# Designing a minibinder for a Zn-dependent hydrolase from Thermoprotei

Target sequence: MVSLFKIIQVGDHGEVPGAEVFWMKDFDKWYRLSFYSFLIKTENDQYVLINTGLPDDLSLRNKFLKEWAKSDRCKFQHVEKIENALAKLNITTDDISHIIITPVQDYTIGRIHMFRKAKLYFSKKGWYEDVVTPSPSPFLNRDIYLPRLTREYLFDEAWNRIVLVENQEVIKGIEVKWTGCHHRSSMLVKFNFDKKRWCISDSAFVMNNFEQNIPIGIAEDIYECLNAYDYMRRECDVVIPSYDPENVNRFKEYILK

Starting binder: MTRSERRRELLRRMIKAYAKAFGNNSEPFIKLAEAQVAKMTDEQVDRQIDWFRENHPGFARAR

This is the structural model for those sequences.
């Protein structure tokens, strides 16, 4: 059973068109999205981190977003760097024993190179399809989400610490389930905390994706989204949508300030 | 209508929706829609066409 849970807002996406958030809806609206990392302490005093935040250099990402959106509304910004957040808890990057990355994108993997001890957990399917195989997706530009620094770290320094997983327990009390929906690398993370089953999933960008059963608008497979929502309704007492700005209010007691 | 024809019909409806909504910025959504429709089973395609008829009647009628 998890003994500590913290939510860390690591970044801000700016605003995205509503059709990215909701399948075939809200075409004339814009929604703000946020980026988070999650810190879990196990009952055995091991620290598990879910996602590492944004890379230092956002220039290629923000050039892409500006050209794509024809607007400065859609722009990545740092909020808090994960190493500084950990330091507030007197935790070093070396104290993290396990890192779960979901999905593989620049806003999750961007600071992974700062962790020299952790085992690094990636979806086996996502690693195979999105990391080592070129993707035709316009949202999977390798120069943005796997820049040279990250590739050198993963394929040299960290190579023997990479663990490819399917639906399985990562460490006692924390399990992952492949969901797809958003990316081939997307996994739901499930853990028991405070006598409840907690689930974190990017199959829901915001709570209304899950609550209203509306797939995300940029899903690789909308039926995978619907399957993830059905699973969460059966198996989760608390659902955290991965990019909802309202998480800071809805889960305020767990937000690291 | 063949299954290939239904896939083209679904894609046409999705493209028309994105073009109305985004105009010059619709191309990334169109590419995503193409990839999605290519992955769907025939049953899923049929369900999405039915969804358009029920939820976007302005797009479905008089086509």
């Amino acid at each position: 059973m998890v003994s500590l849970f913290k939510i860390i807002q690591v970044g801000d996406h700016g605003e995205v068109p509503g059709a990215e958030v909701f399948w075939m809806k809200d075409f004339d609206k814009w929604y703000r999205l946020s980026f988070y990392s999650f810190l879990i302490k196990t009952e055995n005093d091991q620290y598990v981190l879910i996602n590492t935040g944004l890379p230092d250099d956002l220039s290629l990402r923000n050039k892409f977003l500006k050209e794509w959106a024809k607007s400065d509304r859609c722009k990545f910004q740092h909020v808090e760097k994960i190493e500084n957040a950990l330091a507030k808890l007197n935790i070093t990057t070396d104290d993290i024993s396990h890192i779960i990355i979901t999905p593989v994108q620049d806003y999750t993997i961007g600071r992974i190179h700062m962790f020299r001890k952790a085992k690094l957990y990636f979806s086996k399917k996502g690693w195979y399809e999105d990391v080592v195989t070129p993707s035709p997706s316009p949202f999977l530009n390798r120069d943005i989400y796997l820049p040279r620094l990250t590739r050198e770290y993963l394929f040299d320094e960290a190579w023997n610490r990479i663990v490819l997983v399917e639906n399985q327990e990562v460490i006692k009390g924390i399990e992952v389930k492949w969901t797809g929906c958003h990316h081939r690398s997307s996994m739901l993370v499930k853990f028991n905390f405070d006598k409840k089953r907690w689930c974190i999933s990017d199959s829901a960008f915001v709570m209304n994706n899950f609550e209203q059963n509306i797939p995300i608008g940029i899903a690789e497979d909308i039926y995978e989204c619907l399957n993830a929502y059905d699973y969460m309704r059966r198996e989760c007492d608390v659902v955290i949508p991965s990019y909802d700005p309202e998480n800071v209010n809805r889960f305020k007691e767990y937000i690291l300030k | 209508m063949t299954r290939s024809e239904r896939r083209r019909e679904l894609l046409r409806r999705m493209i028309k929706a994105y073009a109305k909504a985004f105009g010059n910025n619709s191309e990334p959504f169109i590419k995503l829609a193409e990839a999605q429709v290519a992955k769907m089973t025939d049953e899923q395609v049929d369900r999405q066409i039915d969804w358009f008829r029920e939820n976007h009647p302005g797009f479905a009628r008089a086509r």

All structures and effects described here are computer predictions, and none has been confirmed by experiment.

## Helices 1 and 2 and the target's aromatic residues

What does P28D, early in the binder's helix 2, do to the starting design?

Result: Predicted binding is weaker. P28 rests against target W68, whereas the aspartate variant cannot be placed reliably. Proline's rigid, nonpolar ring probably suits this spot better than a charge. The starting design remains the running best.

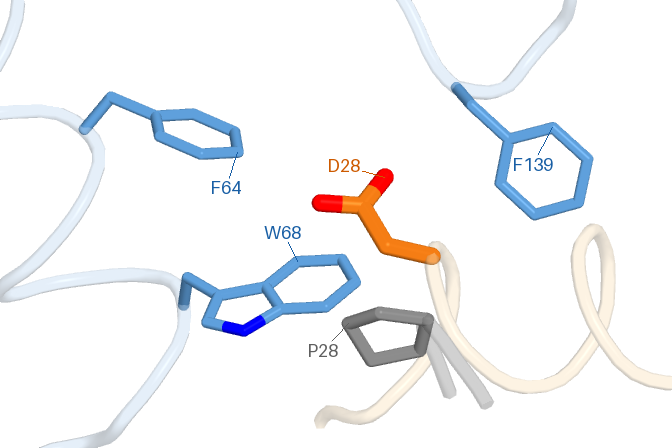
P28D near target F64, W68 and F139, with the old side chain gray, the new one orange and target residues blue. Each close-up shows one of several predicted models, with close polar atoms joined by dashes; the description keeps to bonds found in a majority of the models.

How does F22L+Q36W, spanning helices 1 and 2, compare?

Result: Computed binding goes down, and the pair is dropped. Originally, binder F22 touches target P17 and A19, while Q36 meets target W23 and E220 and hydrogen-bonds to the A219 backbone. The variant's position is uncertain, and either substitution could be responsible.

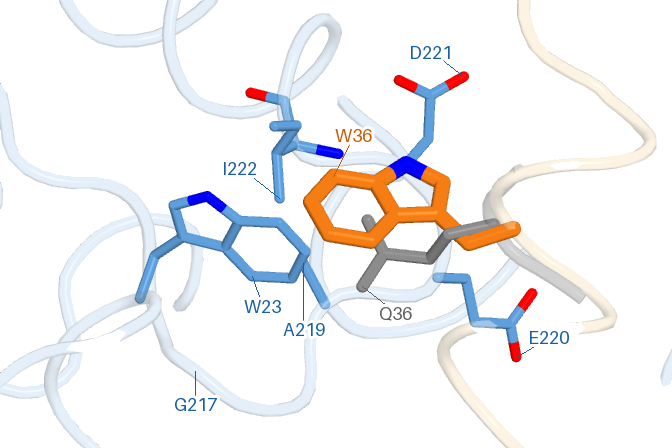
Q36W, overlaid on the earlier design's pose, near target W23, A219 and E220.

What follows from A21V in helix 1?

Result: It is predicted to be tolerated, without benefit. Both side chains touch target F27, while binder F22 loses target A19. There seems to be room for valine, but alanine stays.

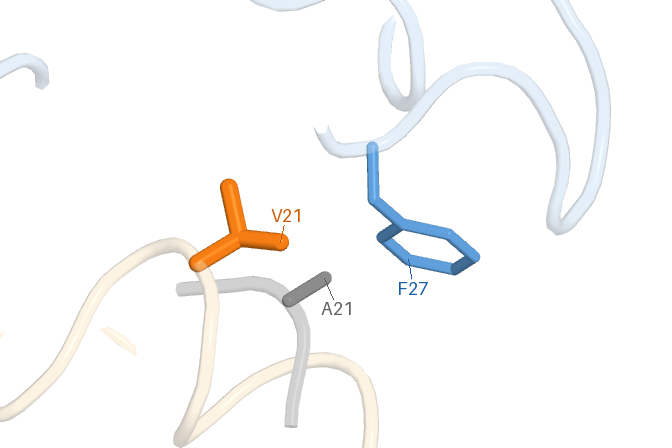
A21V beside target F27.

What about F29N+K39Y, both in helix 2?

Result: The pair is predicted to be very damaging and is discarded. Binder F29 lies against target E20, W68 and I218, whereas K39 only grazes E220. No dependable complex emerges for the variant. Losing the large hydrophobic ring is the likelier cause, though it is not isolated.

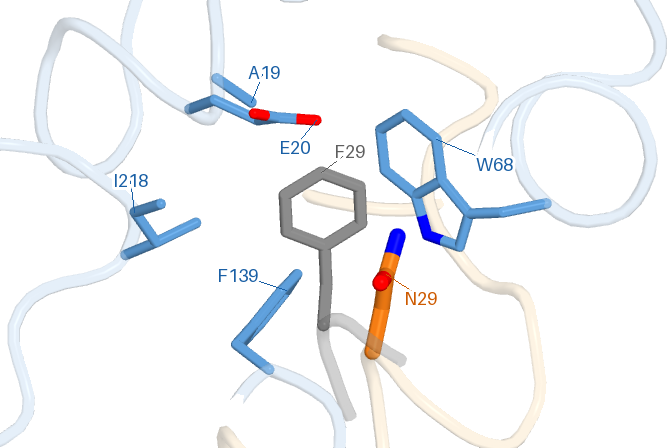
F29N, overlaid on the earlier design's pose, near target E20, W68 and I218.

## Helix 2, its neighbours and the target's loops

How does the binder respond to A17V+K39R, in helices 1 and 2?

Result: Predicted binding is much stronger, making this the running best. V17 keeps alanine's contact with target F27 and adds M24, plausibly filling nonpolar space. Where lysine hardly reached target E220, R39 forms a salt bridge and also touches D221 and the like-charged R184. Binder K31 gains target P138 too. Neither substitution can be credited alone.

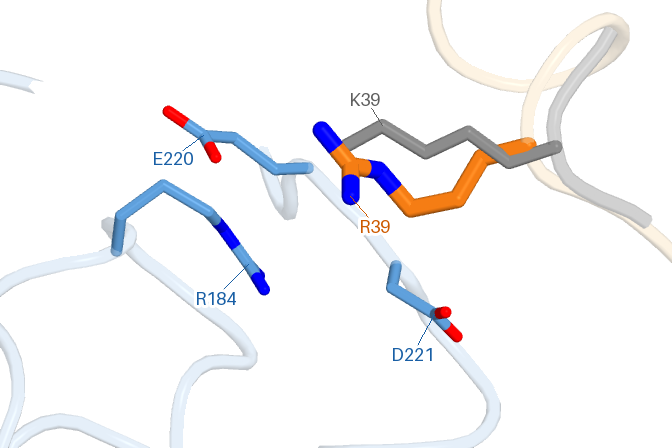
K39R among target R184, E220 and D221.

What does A35I in helix 2 do?

Result: It is expected to enhance affinity and is carried forward. Alanine has no consistent partner, but isoleucine reaches target P136, and binder L32 gains target A219. The branched hydrophobic side chain may help seat the helix against these loops.

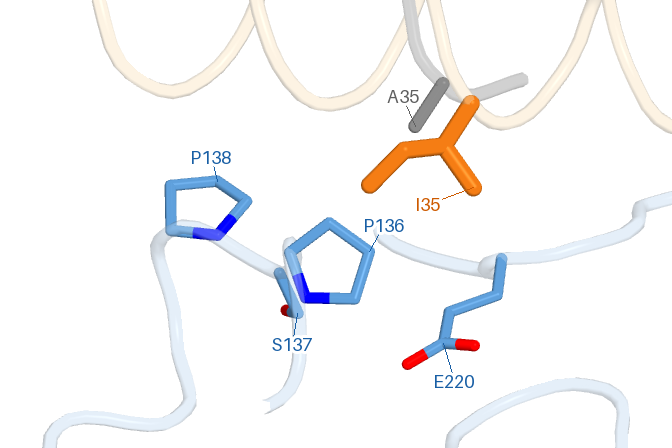
A35I beside target P136, S137, P138 and E220.

How does A21L+F29H, in helices 1 and 2, fare?

Result: It scores far below the running best. Binder A21's contact with target F27 and F29's with E20, W68 and I218 give way to an unreliable placement. Leucine may crowd the first site, or histidine may be too small and polar for the second.

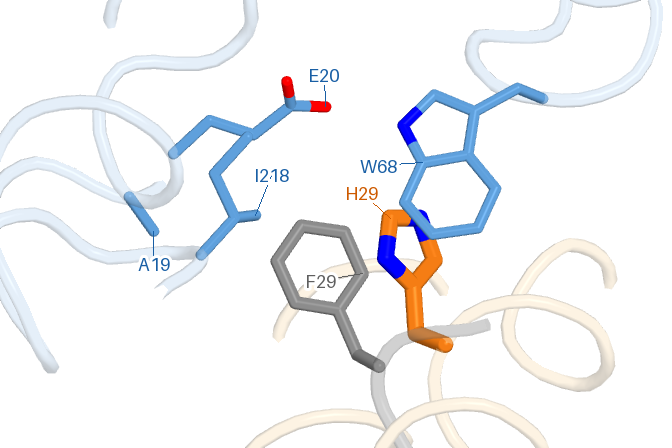
F29H near target A19, E20, W68 and I218.

What happens with K31W+I35N, one turn apart on helix 2?

Result: Computed binding falls sharply, so neither is kept. Tryptophan retains lysine's contact with target P138 and adds S137. Asparagine gives up isoleucine's P136 contact and only brushes E220, while binder L32 loses target A219 and E220. Reduced hydrophobic packing could explain this, but tryptophan's bulk may also matter.

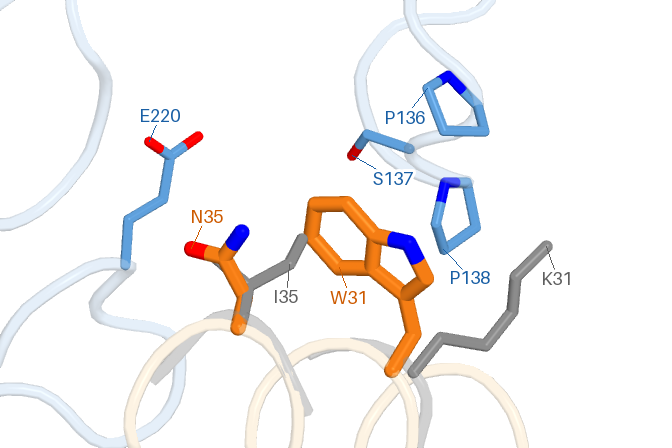
K31W+I35N near target P136, S137, P138 and E220.

What is the effect of Q36N+R39E, late in helix 2?

Result: Predicted binding hardly changes, and the running best stands. N36 loses target E220 but keeps W23 and the A219 backbone hydrogen bond, adding another to the I222 backbone. E39 forfeits the salt bridge and approaches the like-charged target D221. Binder I35 loses target P136, while F22, F29 and W51 gain contacts. These gains may compensate, or the salt bridge may contribute little.

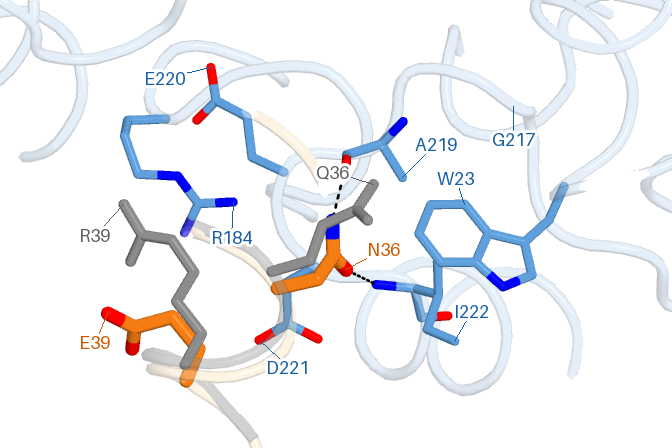
Q36N+R39E near target W23, A219, E220, D221 and I222.

How does P28E+I35L in helix 2 compare?

Result: It is expected to reduce affinity greatly and is set aside. Position 28 moves from target W68 and F139 to F64 and W68, putting a charge among aromatic rings. Leucine touches target E220 instead of isoleucine's P136. The acid echoes P28D, but the altered shape at 35 could share the blame.

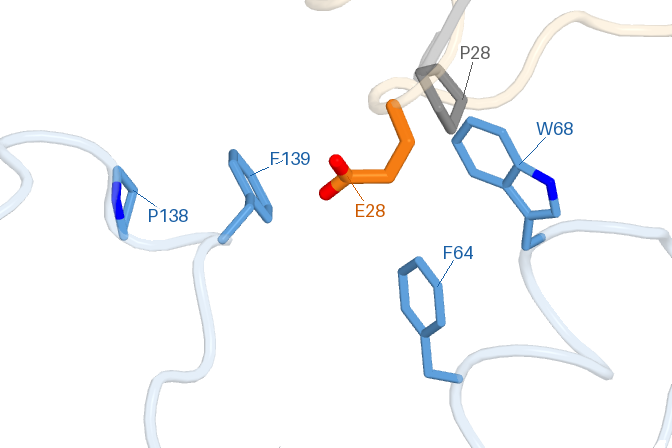
P28E among target F64, W68, P138 and F139.

What comes of R39A+Q44K, in helices 2 and 3?

Result: The pair is predicted to be neutral and is not adopted. A39 retains only target D221, losing both the salt bridge and the nearby positive charge of R184. K44 still touches target Y223 but lacks Q44's backbone hydrogen bond. Again arginine looks dispensable, perhaps because its attraction and repulsion partly cancel.

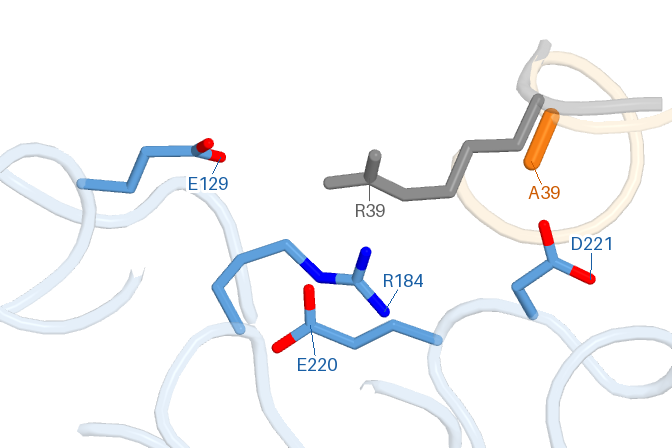
R39A near target R184, E220 and D221.

## The outer helices and the approach to helix 2

What does M14I+R47E, in helices 1 and 3, bring?

Result: Computed binding goes up, and this becomes the running best. Isoleucine touches target W23 and M24, just as methionine does. R47 only skims target Y223, whereas E47 lies against it and forms a hydrogen bond, as suits a carboxylate beside a tyrosine hydroxyl. That is the visible gain, though isoleucine may also contribute.

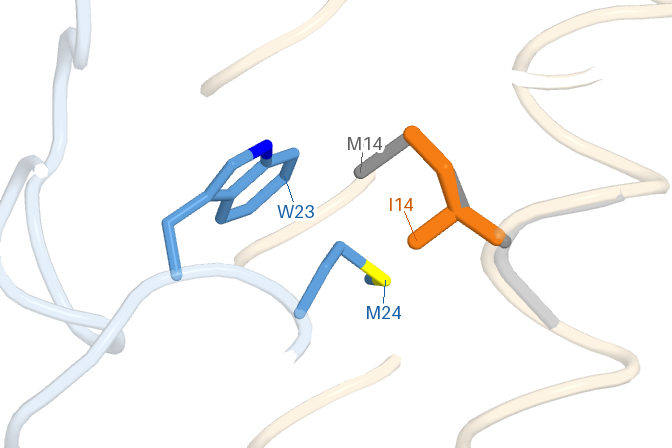
M14I beside target W23 and M24.

How does F29L+L32N, in the middle of the helix 2 face, perform?

Result: Predicted binding is weaker, so both are left behind. L29 keeps target W68 and adds F139 but loses phenylalanine's E20 and I218. N32 hydrogen-bonds to the target A219 and E220 backbones but surrenders leucine's P138 and I218. Neither now covers I218, and the new polar bonds apparently do not repay the lost packing.

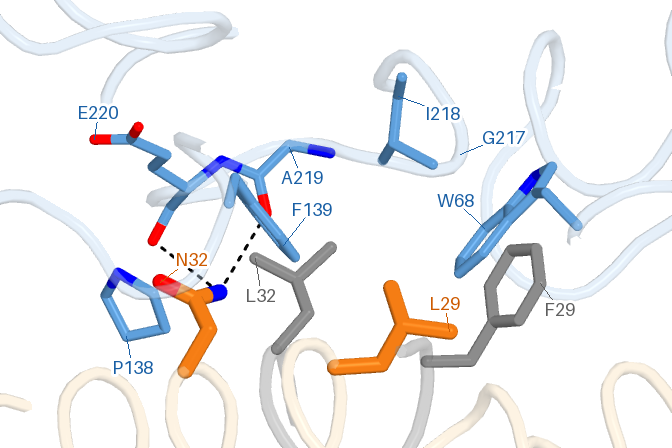
F29L+L32N near target W68, P138, F139, I218, A219 and E220.

What does N24L do in the loop between helices 1 and 2?

Result: It scores below the running best. Neither side chain consistently touches the target, yet neighbouring binder N25 loses its packing and hydrogen bonds with target W68. Asparagine adopts turn conformations more readily than leucine, so N24 may help shape the loop, and it is retained.

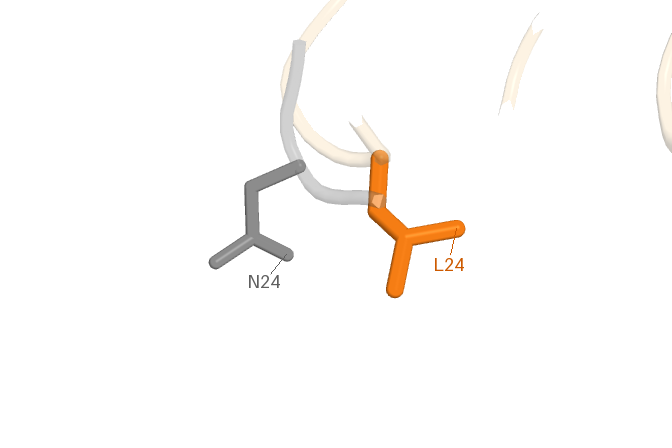
N24L, with no target residue close enough to be drawn.

What about P28A in helix 2?

Result: This is predicted to be damaging, and proline stays. Alanine trades proline's contact with target F139 for W68 and P138. Binder N25 loses a backbone hydrogen bond to target W68, and L32 loses A219, although Q48 and H56 gain hydrogen bonds. Since an uncharged replacement also costs, proline's shape or rigidity probably matters.

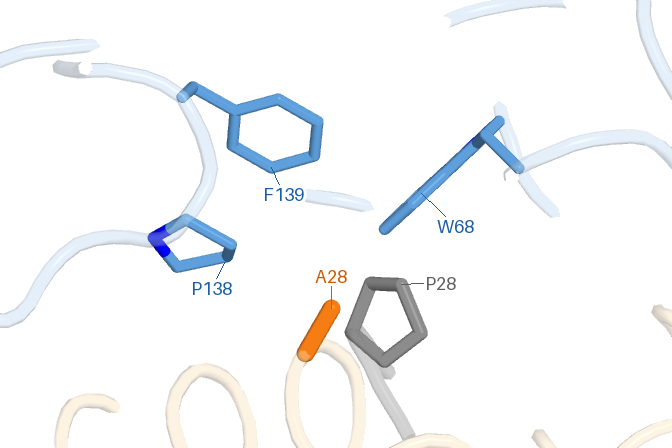
P28A near target W68, P138 and F139.

How does N24L+W51F, in the loop and helix 3, turn out?

Result: It scores about level with the running best and is not taken up. L24 again has no regular partner. F51 keeps tryptophan's contact with target M24 and adds W23, while binder Q48 and H56 gain hydrogen bonds to the target. Given the cost of N24L alone, W51F seems to compensate, though it is untested by itself.

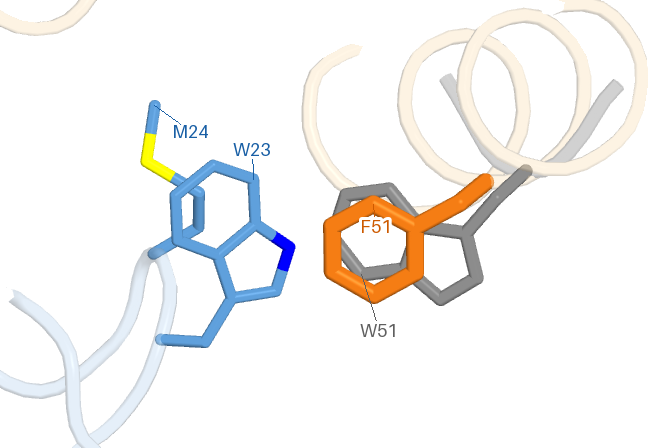
W51F beside target W23 and M24.

## The whole interface

The best design overall carries M14I+A17V+A35I+R39 in place of K39, together with R47E. Its interface is confidently modelled, and its predicted binding is much stronger than the starting design's.

Final binder: MTRSERRRELLRRIIKVYAKAFGNNSEPFIKLAEIQVARMTDEQVDEQIDWFRENHPGFARAR

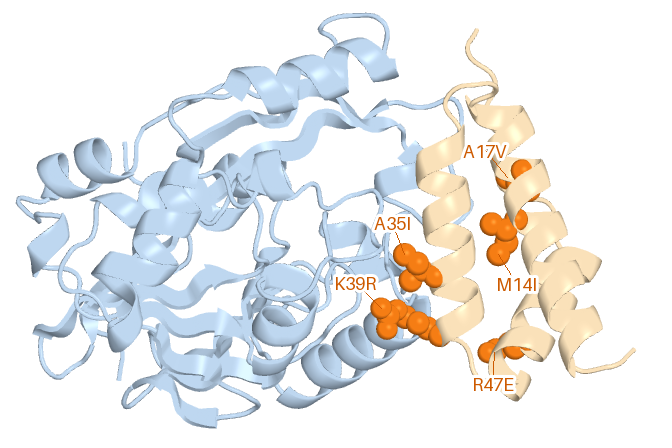
The final complex, with the target pale blue, the binder pale orange and side chains that differ from the start as orange spheres.

The predictions favor hydrophobic coverage of target W23, M24 and F27, supplied by binder I14, V17 and Y18, a small residue at 21, and aromatic rings at 51 and 52. Binder F22 extends this surface to target P17, A19 and W68.

In helix 2, they favor proline at 28, phenylalanine at 29 against target W68 and I218, leucine at 32 between the target's loops, and isoleucine at 35 near P136. Acids at 28 and smaller or polar replacements at 29, 32 and 35 are best avoided, although much of that evidence comes from paired substitutions. Asparagine at 24 is preferred, probably to position binder N25 against target W68.

The favored polar contacts are an amide at 36 bonding to the target A219 backbone, and binder E47 and Q48 bonding to target Y223. Position 39 appears permissive despite its salt bridge, so the predictions give priority to close nonpolar packing and a well-shaped loop.